How can a small protein grip a surface where leucines and alanines lie among charged side chains? The oily groups favor burial, while the charges need water or a polar partner. This is the problem posed by a largely helical site on a MarR family transcriptional regulator from Desulfovibrio.

Target sequence: MAGYVYSWAIRPPEPEDPMETHSSDIGELLAQAARLWTQAQGRRLRDLGVLPGQAAALRLLWEQDGRTQAELRRLAGVEQPTMAKTLQRMVRDGLVRREPDPADRRKQRVHLAPRAQELRAALSLAEKDMEATALAGFTGEERERLARLLAALGQGLRADLNEGPLVLLDVVAES

Starting 80-residue minibinder: LVDREEVRRFYENVLREKERSGFILTPENAEAMAPYAAFSAYADLLEELGIESEEEKDRLYRELKSIAEEAVEEALRRNQ

Modelled complex:
């Protein structure tokens, strides 16, 4: 299989009239923007010597220091070996330290090193700079409206995924 | 642990690159800019110098930050 999507042998369907596409355009634009946003964040993180998985762990620890390794894995939504490697690297780099939980020595608690607290400000600056670059073509009003629209979209999706129409058991044929 | 003048020139380049991309250094964001610059070199230098002890990690970071603070302060003065 060639790595070229538009090779002579197989051609993807051309999009229909762009002016007539609606929700699929929004979904595709959102997915593309999210991928590009993630790539732009990754560049800023690399400039700071921080891997994306480390950034996720750091944010959780900045929110609440001393979380267990299991809590970090769960909250970050990654597999156990991935979090273990991430934390091992962060210990090596002096961003965190691990110690047994006093109440349950089988658990490992993760604590920020002092220099990781200073990294918080640096990462925040990098992210604000990235946002400023990405939104440079927008007015302040447009930026606020975009934020509101994205929040509303997220609420609609959350409702659909978590609290979609409740089907009472006595009205569900298959219960 | 590092050649301060060489690191200083590196941070001056980091600041110039940020400015070329549209970043505006202000007194309000200068406090974060010094850790930003320090961390831009920290992990690579840890690895390259083979530093493993916490004492040496602290020494490296403080030295890098001190140099970055000087570069940031000079950049602020030039913009006044």
């Amino acid at each position: 299989m060639a790595g070229y999507v538009y090779s002579w042998a197989i051609r993807p369907p051309e999009p229909e009239d762009p002016m007539e596409t609606h929700s699929s355009d929004i979904g595709e634009l959102l997915a593309q923007a999210a991928r590009l946003w993630t790539q732009a964040q990754g560049r800023r993180l690399r400039d700071l010597g921080v891997l994306p998985g480390q950034a996720a762990a750091l944010r959780l620890l900045w929110e609440q220091d001393g979380r267990t390794q299991a809590e970090l894995r769960r909250l970050a939504g990654v597999e156990q070996p991935t979090m273990a490697k991430t934390l091992q690297r962060m210990v090596r780099d002096g961003l965190v330290r691990r110690e047994p939980d006093p109440a349950d020595r089988r658990k490992q608690r993760v604590h920020l090193a002092p220099r990781a607290q200073e990294l918080r400000a640096a990462l925040s600056l990098a992210e604000k700079d990235m946002e400023a670059t990405a939104l440079a073509g927008f007015t302040g009003e447009e930026r606020e409206r975009l934020a509101r629209l994205l929040a509303a979209l997220g609420q609609g999706l959350r409702a659909d995924l978590n609290e979609g129409p409740l089907v009472l058991l006595d009205v569900v044929a298959e219960s | 642990l590092v050649d301060r003048e060489e690191v200083r020139r590196f941070y001056e380049n980091v600041l110039r690159e940020k400015e070329r991309s549209g970043f505006i250094l202000t007194p309000e964001n200068a406090e974060a800019m010094a850790p930003y610059a320090a961390f831009s070199a920290y992990a690579d230098l840890l690895e390259e110098l083979g530093i493993e002890s916490e004492e040496e990690k602290d020494r490296l970071y403080r030295e890098l930050k001190s140099i970055a603070e000087e570069a940031v302060e000079e950049a602020l003065r030039r913009n006044q």

All structures and outcomes here come from computation, and none from measurement. Each design mutates the incumbent, the best binder so far, and its mutations carry forward only if it scores higher.

## Design 1

What does K18R/S40L/E47F do? Binder K18 forms a salt bridge with target D129, while S40 grazes target D47 and L48, and E47 grazes target R92.

Predicted affinity is essentially unchanged, so the incumbent stays. Binder R18 keeps the bridge but nears the target's positive R44, L40 rests against target D47, and F47 finds no lasting partner. Small gains and costs may cancel.

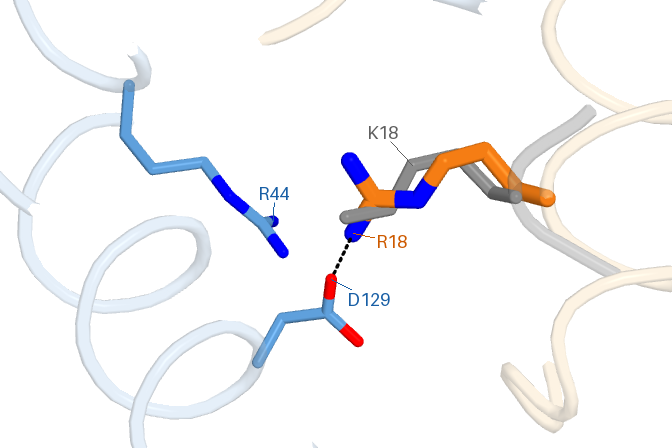
K18R near target R44 and D129, with the old binder overlaid on the new pose: old side chain gray, new orange, target residues blue. Here and below, any dashes link polar atoms that lie close in one sampled model; the text goes by what most predictions agree on, which may be fewer bonds.

## Design 2

How does L1M/P35F fare? Binder L1 has no stable target contact, and P35, in helix 2, lies against target E118.

It scores far below the incumbent. No reliable bound arrangement emerges, so contacts cannot explain the drop or assign it to either mutation.

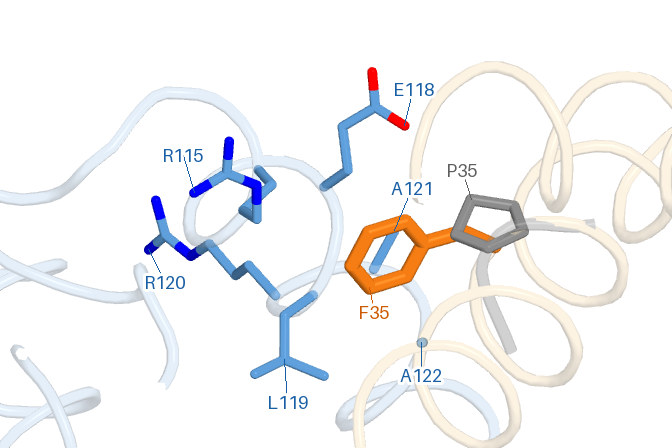
P35F overlaid on the incumbent's pose, beside target R115 and E118 through A122.

## Design 3

What follows from F23Y/Y36A/F39H? The binder's loop residue F23 touches target L125 and D129. In helix 2, Y36 covers target L48, A122, L125 and A126, and F39 meets target R115, E118 and L119.

Computed binding goes down sharply, and the binder's placement becomes uncertain. Removing one ring and making the others more polar plausibly weakens hydrophobic packing.

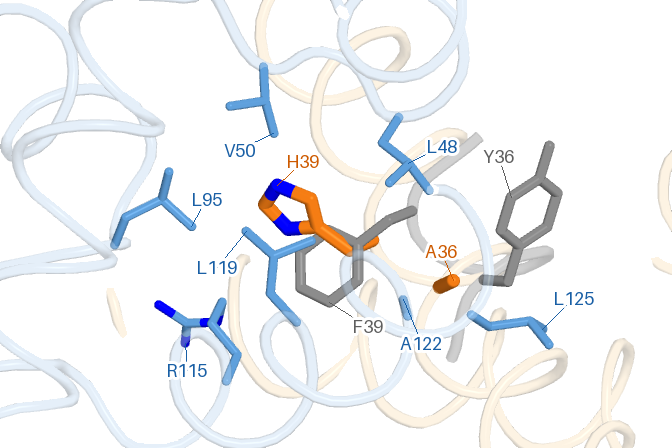
F39H and Y36A overlaid on the incumbent's pose, near target L48, L95, L119 and L125.

## Design 4

What about F23Y/P35D/F39N? Binder F23 sits against target L125 and D129, P35 against E118, and F39 against R115, E118 and L119.

Predicted affinity decreases greatly, with no convincing complex. The new aspartate may repel target E118, and asparagine offers little of phenylalanine's nonpolar surface.

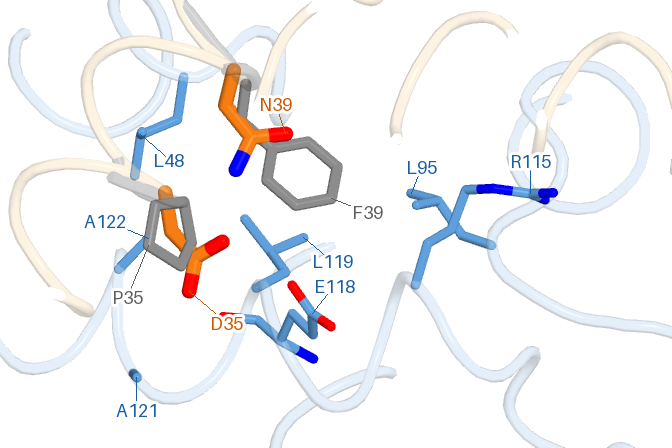
F39N and P35D overlaid on the incumbent's pose, near target R115, E118 and L119.

## Design 5

How does the binder respond to Y36N/Y42F/L46E? Its Y36 covers the target's leucine and alanine patch, Y42 hydrogen-bonds to target R115 and the D93 backbone, and L46 leans on D93.

The design scores far below the incumbent and cannot be placed reliably. Lost ring packing, a missing hydroxyl and an acid beside target D93 could each contribute.

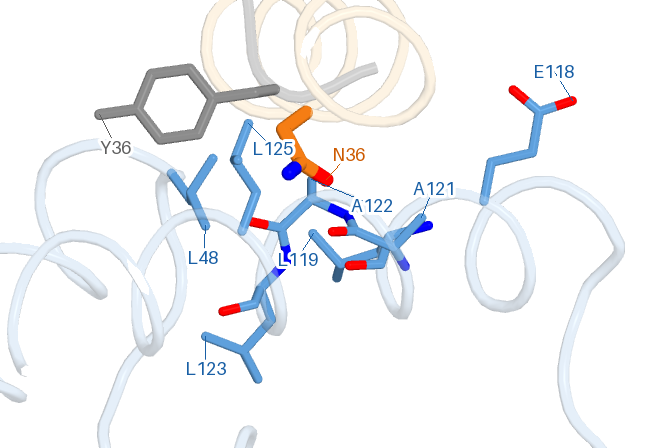
Y36N overlaid on the incumbent's pose, among target L48, A122 and L125.

## Design 6

What happens with A43P/E54P? Binder A43, in helix 2, brushes target G49, and E54, in helix 3, pairs with target R115.

Computed binding falls steeply, leaving the docking uncertain. Proline lacks the backbone hydrogen that helical bonding uses, so both helices may be distorted, besides the loss of a charge pair.

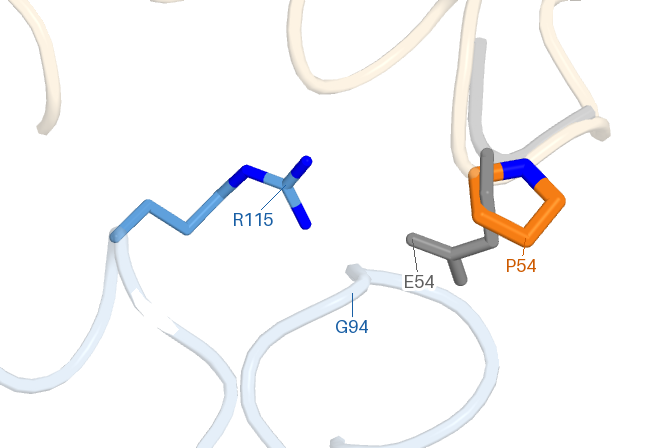
E54P overlaid on the incumbent's pose, near target G94 and R115.

## Design 7

Where does F39L/Y42F/K57F land? Binder F39 contacts target R115, E118 and L119. Y42 hydrogen-bonds to target R115 and the D93 backbone, and K57 to the backbone of target V91 and R92.

It scores far below the incumbent, without a dependable pose. Phenylalanine side chains cannot supply those hydrogen bonds, and leucine may fill the space at 39 less well.

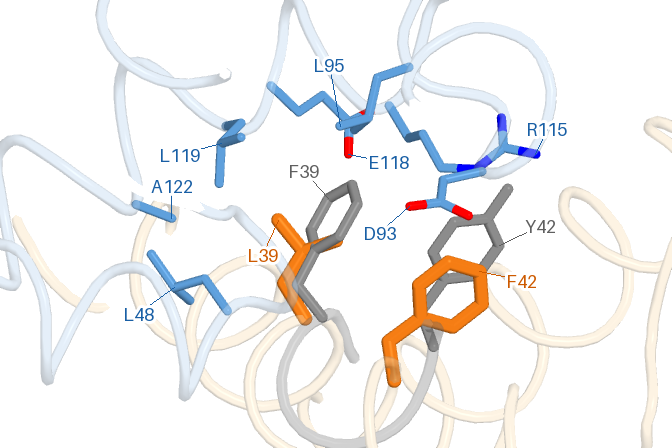
F39L and Y42F with target D93, L95, R115 and L119.

## Design 8

What does Y36H/S40R/L46F change? Binder Y36 lies on the target's nonpolar patch, S40 skims target D47 and L48, and L46 touches target D93.

Predicted affinity decreases by a wide margin, and no clear binding mode appears. Histidine may be too polar for the patch, or the larger neighbors may crowd the interface.

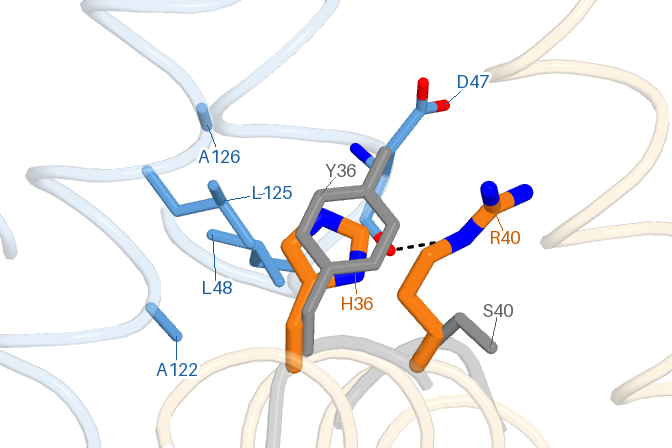
Y36H and S40R with target D47, L48, A122 and L125.

## Design 9

How does M33L/F39Y compare? Binder M33 rests on target L125, and F39 on target R115, E118 and L119.

Computed binding goes down a long way, and the complex is poorly defined. The added hydroxyl might be buried without a partner, though branched leucine at 33 could also fit badly.

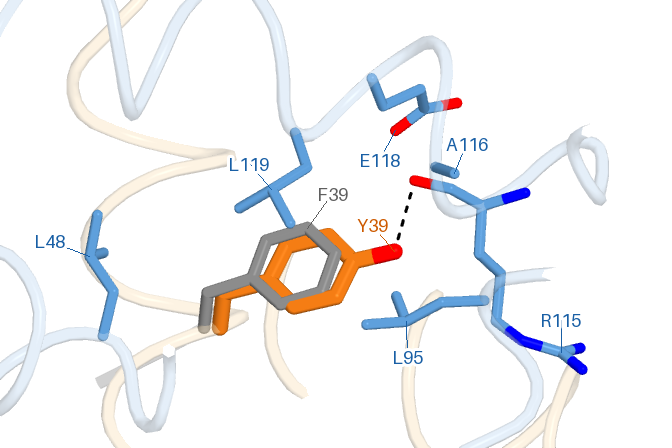
F39Y among target L48, L95, R115 and L119.

## Design 10

What comes of K18I/Y61F/K65R? Binder K18 pairs with target D129. In helix 3, Y61 lies against target R115 and hydrogen-bonds to E118, which also forms a salt bridge with binder K65.

The result is a large decrease in predicted affinity, with no trustworthy placement. Arginine preserves the charge at 65, so the lost charge at 18 and hydroxyl at 61 seem likelier causes.

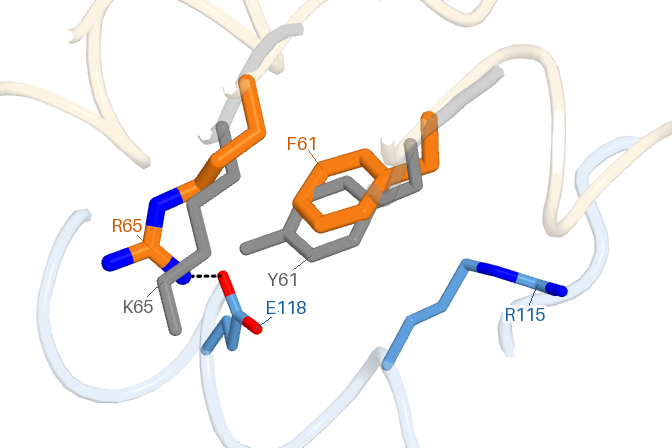
Y61F and K65R beside target R115 and E118.

## Design 11

What is the effect of S40E/Y42T/A43L? Binder S40 and A43 lightly touch the target's D47 to G49 stretch, while Y42 bonds to target R115 and the D93 backbone.

This design scores far below the incumbent, and its position is unresolved. Threonine probably cannot match tyrosine's reach, and glutamate may repel target D47.

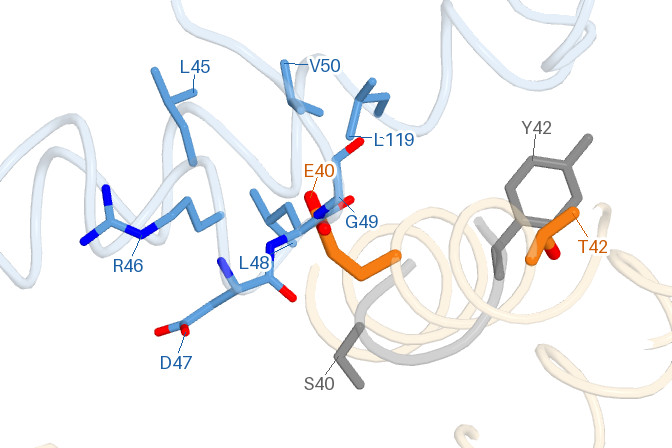
S40E and Y42T overlaid on the incumbent's pose, near target D47, L48 and G49.

## Design 12

How does L46V/E54R turn out? Binder L46 contacts target D93, and E54 forms a salt bridge with target R115.

Predicted affinity decreases sharply. The binder shifts: V46 loses steady contact, R54 meets target G94, A43 reaches target L48, and K57 pairs with target D93. Meanwhile, binder F23 leaves target L125, and the backbone hydrogen bonds to target R92 and D93 disappear. Reversing a charge beside R115 may drive this rearrangement.

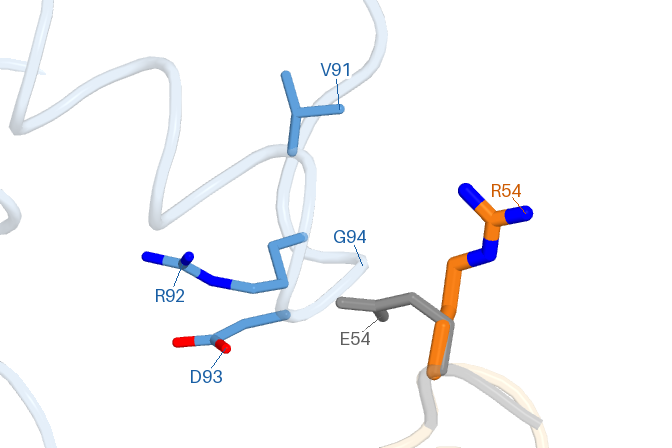
E54R near target V91 through G94, with the old binder overlaid on the new pose.

## Design 13

What does L1M/P35F/E69R bring? Binder P35 touches target E118, while neither L1 nor E69, in helix 3, has a lasting target contact.

Predicted affinity increases greatly, and this becomes the incumbent. Binder F35 lies across target E118 and A121, and Y36 gains a hydrogen bond to target D47. M1 and R69 still have no steady partner.

Only E69R separates this from design 2, so it makes the difference in this background, though its contacts do not show how. It might improve long-range electrostatics or stabilize the binder. Whether P35F is needed remains untested.

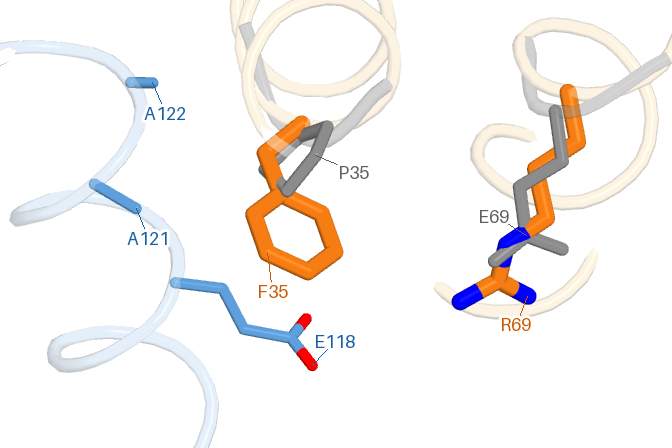
P35F and E69R with target E118, A121 and A122.

## Design 14

Does E56L/I67V matter? Both residues belong to binder helix 3, and neither consistently touches the target.

The design scores far below the new incumbent. Both positions remain out of contact, but the binder moves, separating its F23 from target D129, N29 from target L125, and K57 from the target V91 backbone. Altered packing within the binder could be responsible.

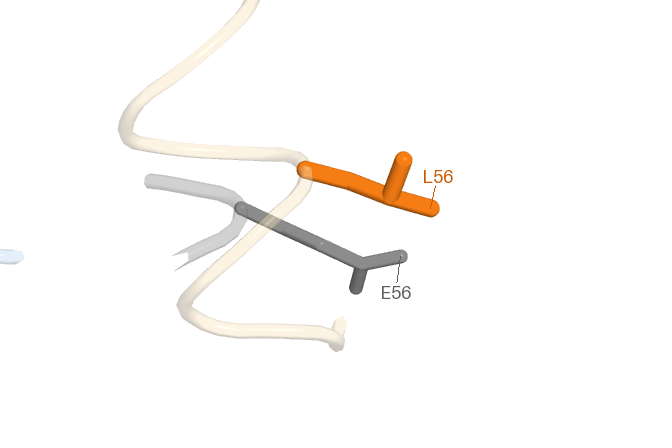
E56L, with no target residue near enough to draw.

## Design 15

What happens with N13V/Y36K? Binder N13, in helix 1, has no regular target partner. Y36 hydrogen-bonds to target D47 and covers L48, A122 and A126.

Computed binding drops heavily, and no credible pose remains. Lysine probably suits this site poorly because it puts a charge where a ring covers nonpolar surface.

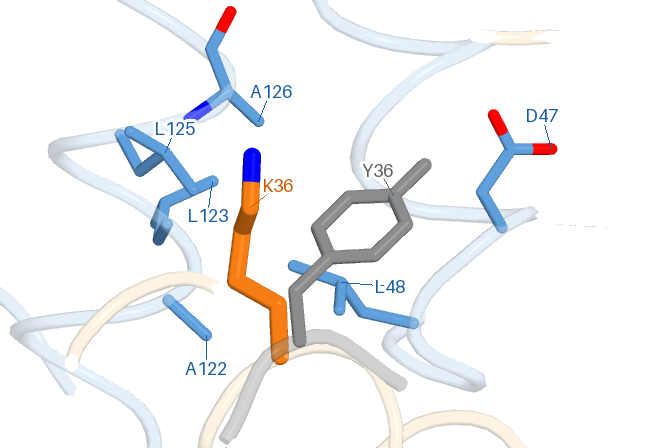
Y36K overlaid on the incumbent's pose, near target D47, L48, A122 and A126.

## Design 16

How does K18M/E54R fare? Binder K18 and E54 form salt bridges with target D129 and R115, respectively.

Predicted affinity decreases steeply, and the docking is uncertain. Methionine removes one attraction, and arginine may turn the other into repulsion. Design 12 is consistent with this, although neither isolates E54R.

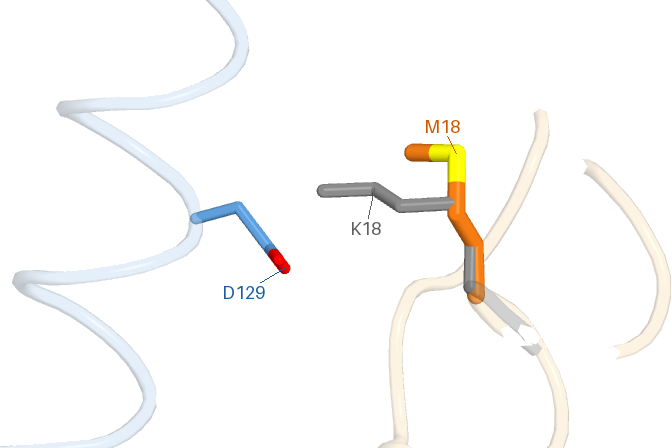
K18M overlaid on the incumbent's pose, beside target D129.

## Design 17

What about Y36F/D58N/K65Y? Binder Y36 bonds to target D47 from the nonpolar patch, while D58 pairs with target R115 and K65 with target E118.

It scores far below the incumbent, with no well-defined complex. A ring survives at 36, but each mutation removes a polar interaction, and their combined loss may explain the drop.

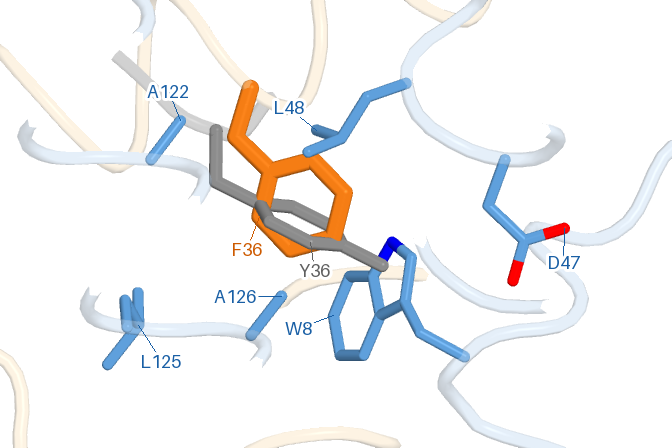
Y36F among target D47, L48, A122, L125 and A126.

## Design 18

What does A37L/E56L do? Neither binder A37, in helix 2, nor E56, in helix 3, has a persistent target contact.

Computed binding goes up, and both mutations are kept. Neither leucine steadily touches the target, so contacts do not explain the gain, but better internal packing might. Since E56L also appears in design 14, the contrast points to its companions, A37L here and I67V there.

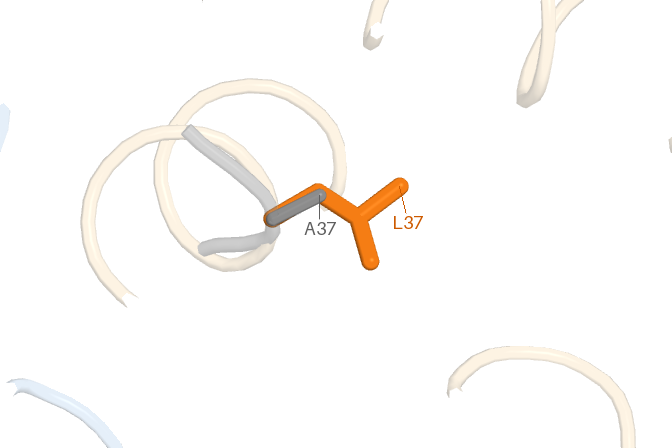
A37L, with no target residue within drawing range.

## What this target wants

The best overall is design 18, which carries L1M/P35F/A37L/E56L/E69R and scores far above the start, with a confidently predicted interface.

Final sequence: MVDREEVRRFYENVLREKERSGFILTPENAEAMAFYLAFSAYADLLEELGIESEELKDRLYRELKSIAREAVEEALRRNQ

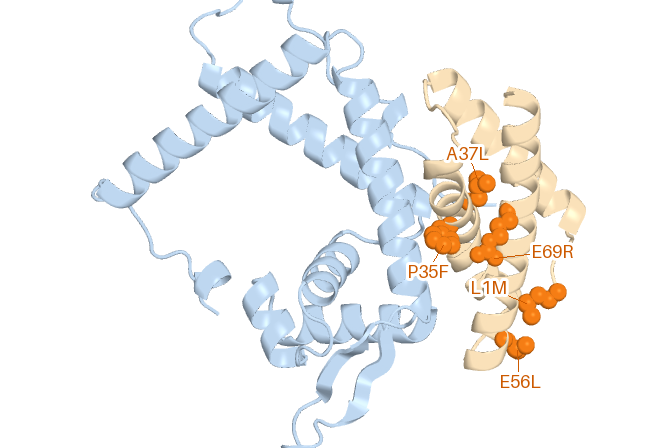
The final complex, with the target pale blue, the binder pale orange and side chains changed from the start as orange spheres.

The predictions favor an aromatic face on binder helix 2: F35 against target E118 and A121, Y36 against L48, A122 and A126, and F39 against L95, R115 and L119. Binder F23, N29, A32 and M33 gather around target L125, and binder L46 rests on target D93.

Around this center, they favor matched polar groups. Binder K18 and K65 offer positive charges to target D129 and E118, and binder D58 offers an acid to target R115. The binder's Y42 and K57 hydrogen-bond to the target backbone from V91 to D93, and its Y61 to target E118.

Designs that replace Y36, F39 or Y42, remove or reverse paired charges, or add helical prolines all score much lower, although grouped mutations obscure individual blame. The predictions therefore favor preserving these contacts and exploring positions outside the interface, such as 37 and 69, judging each mutation together with its companions.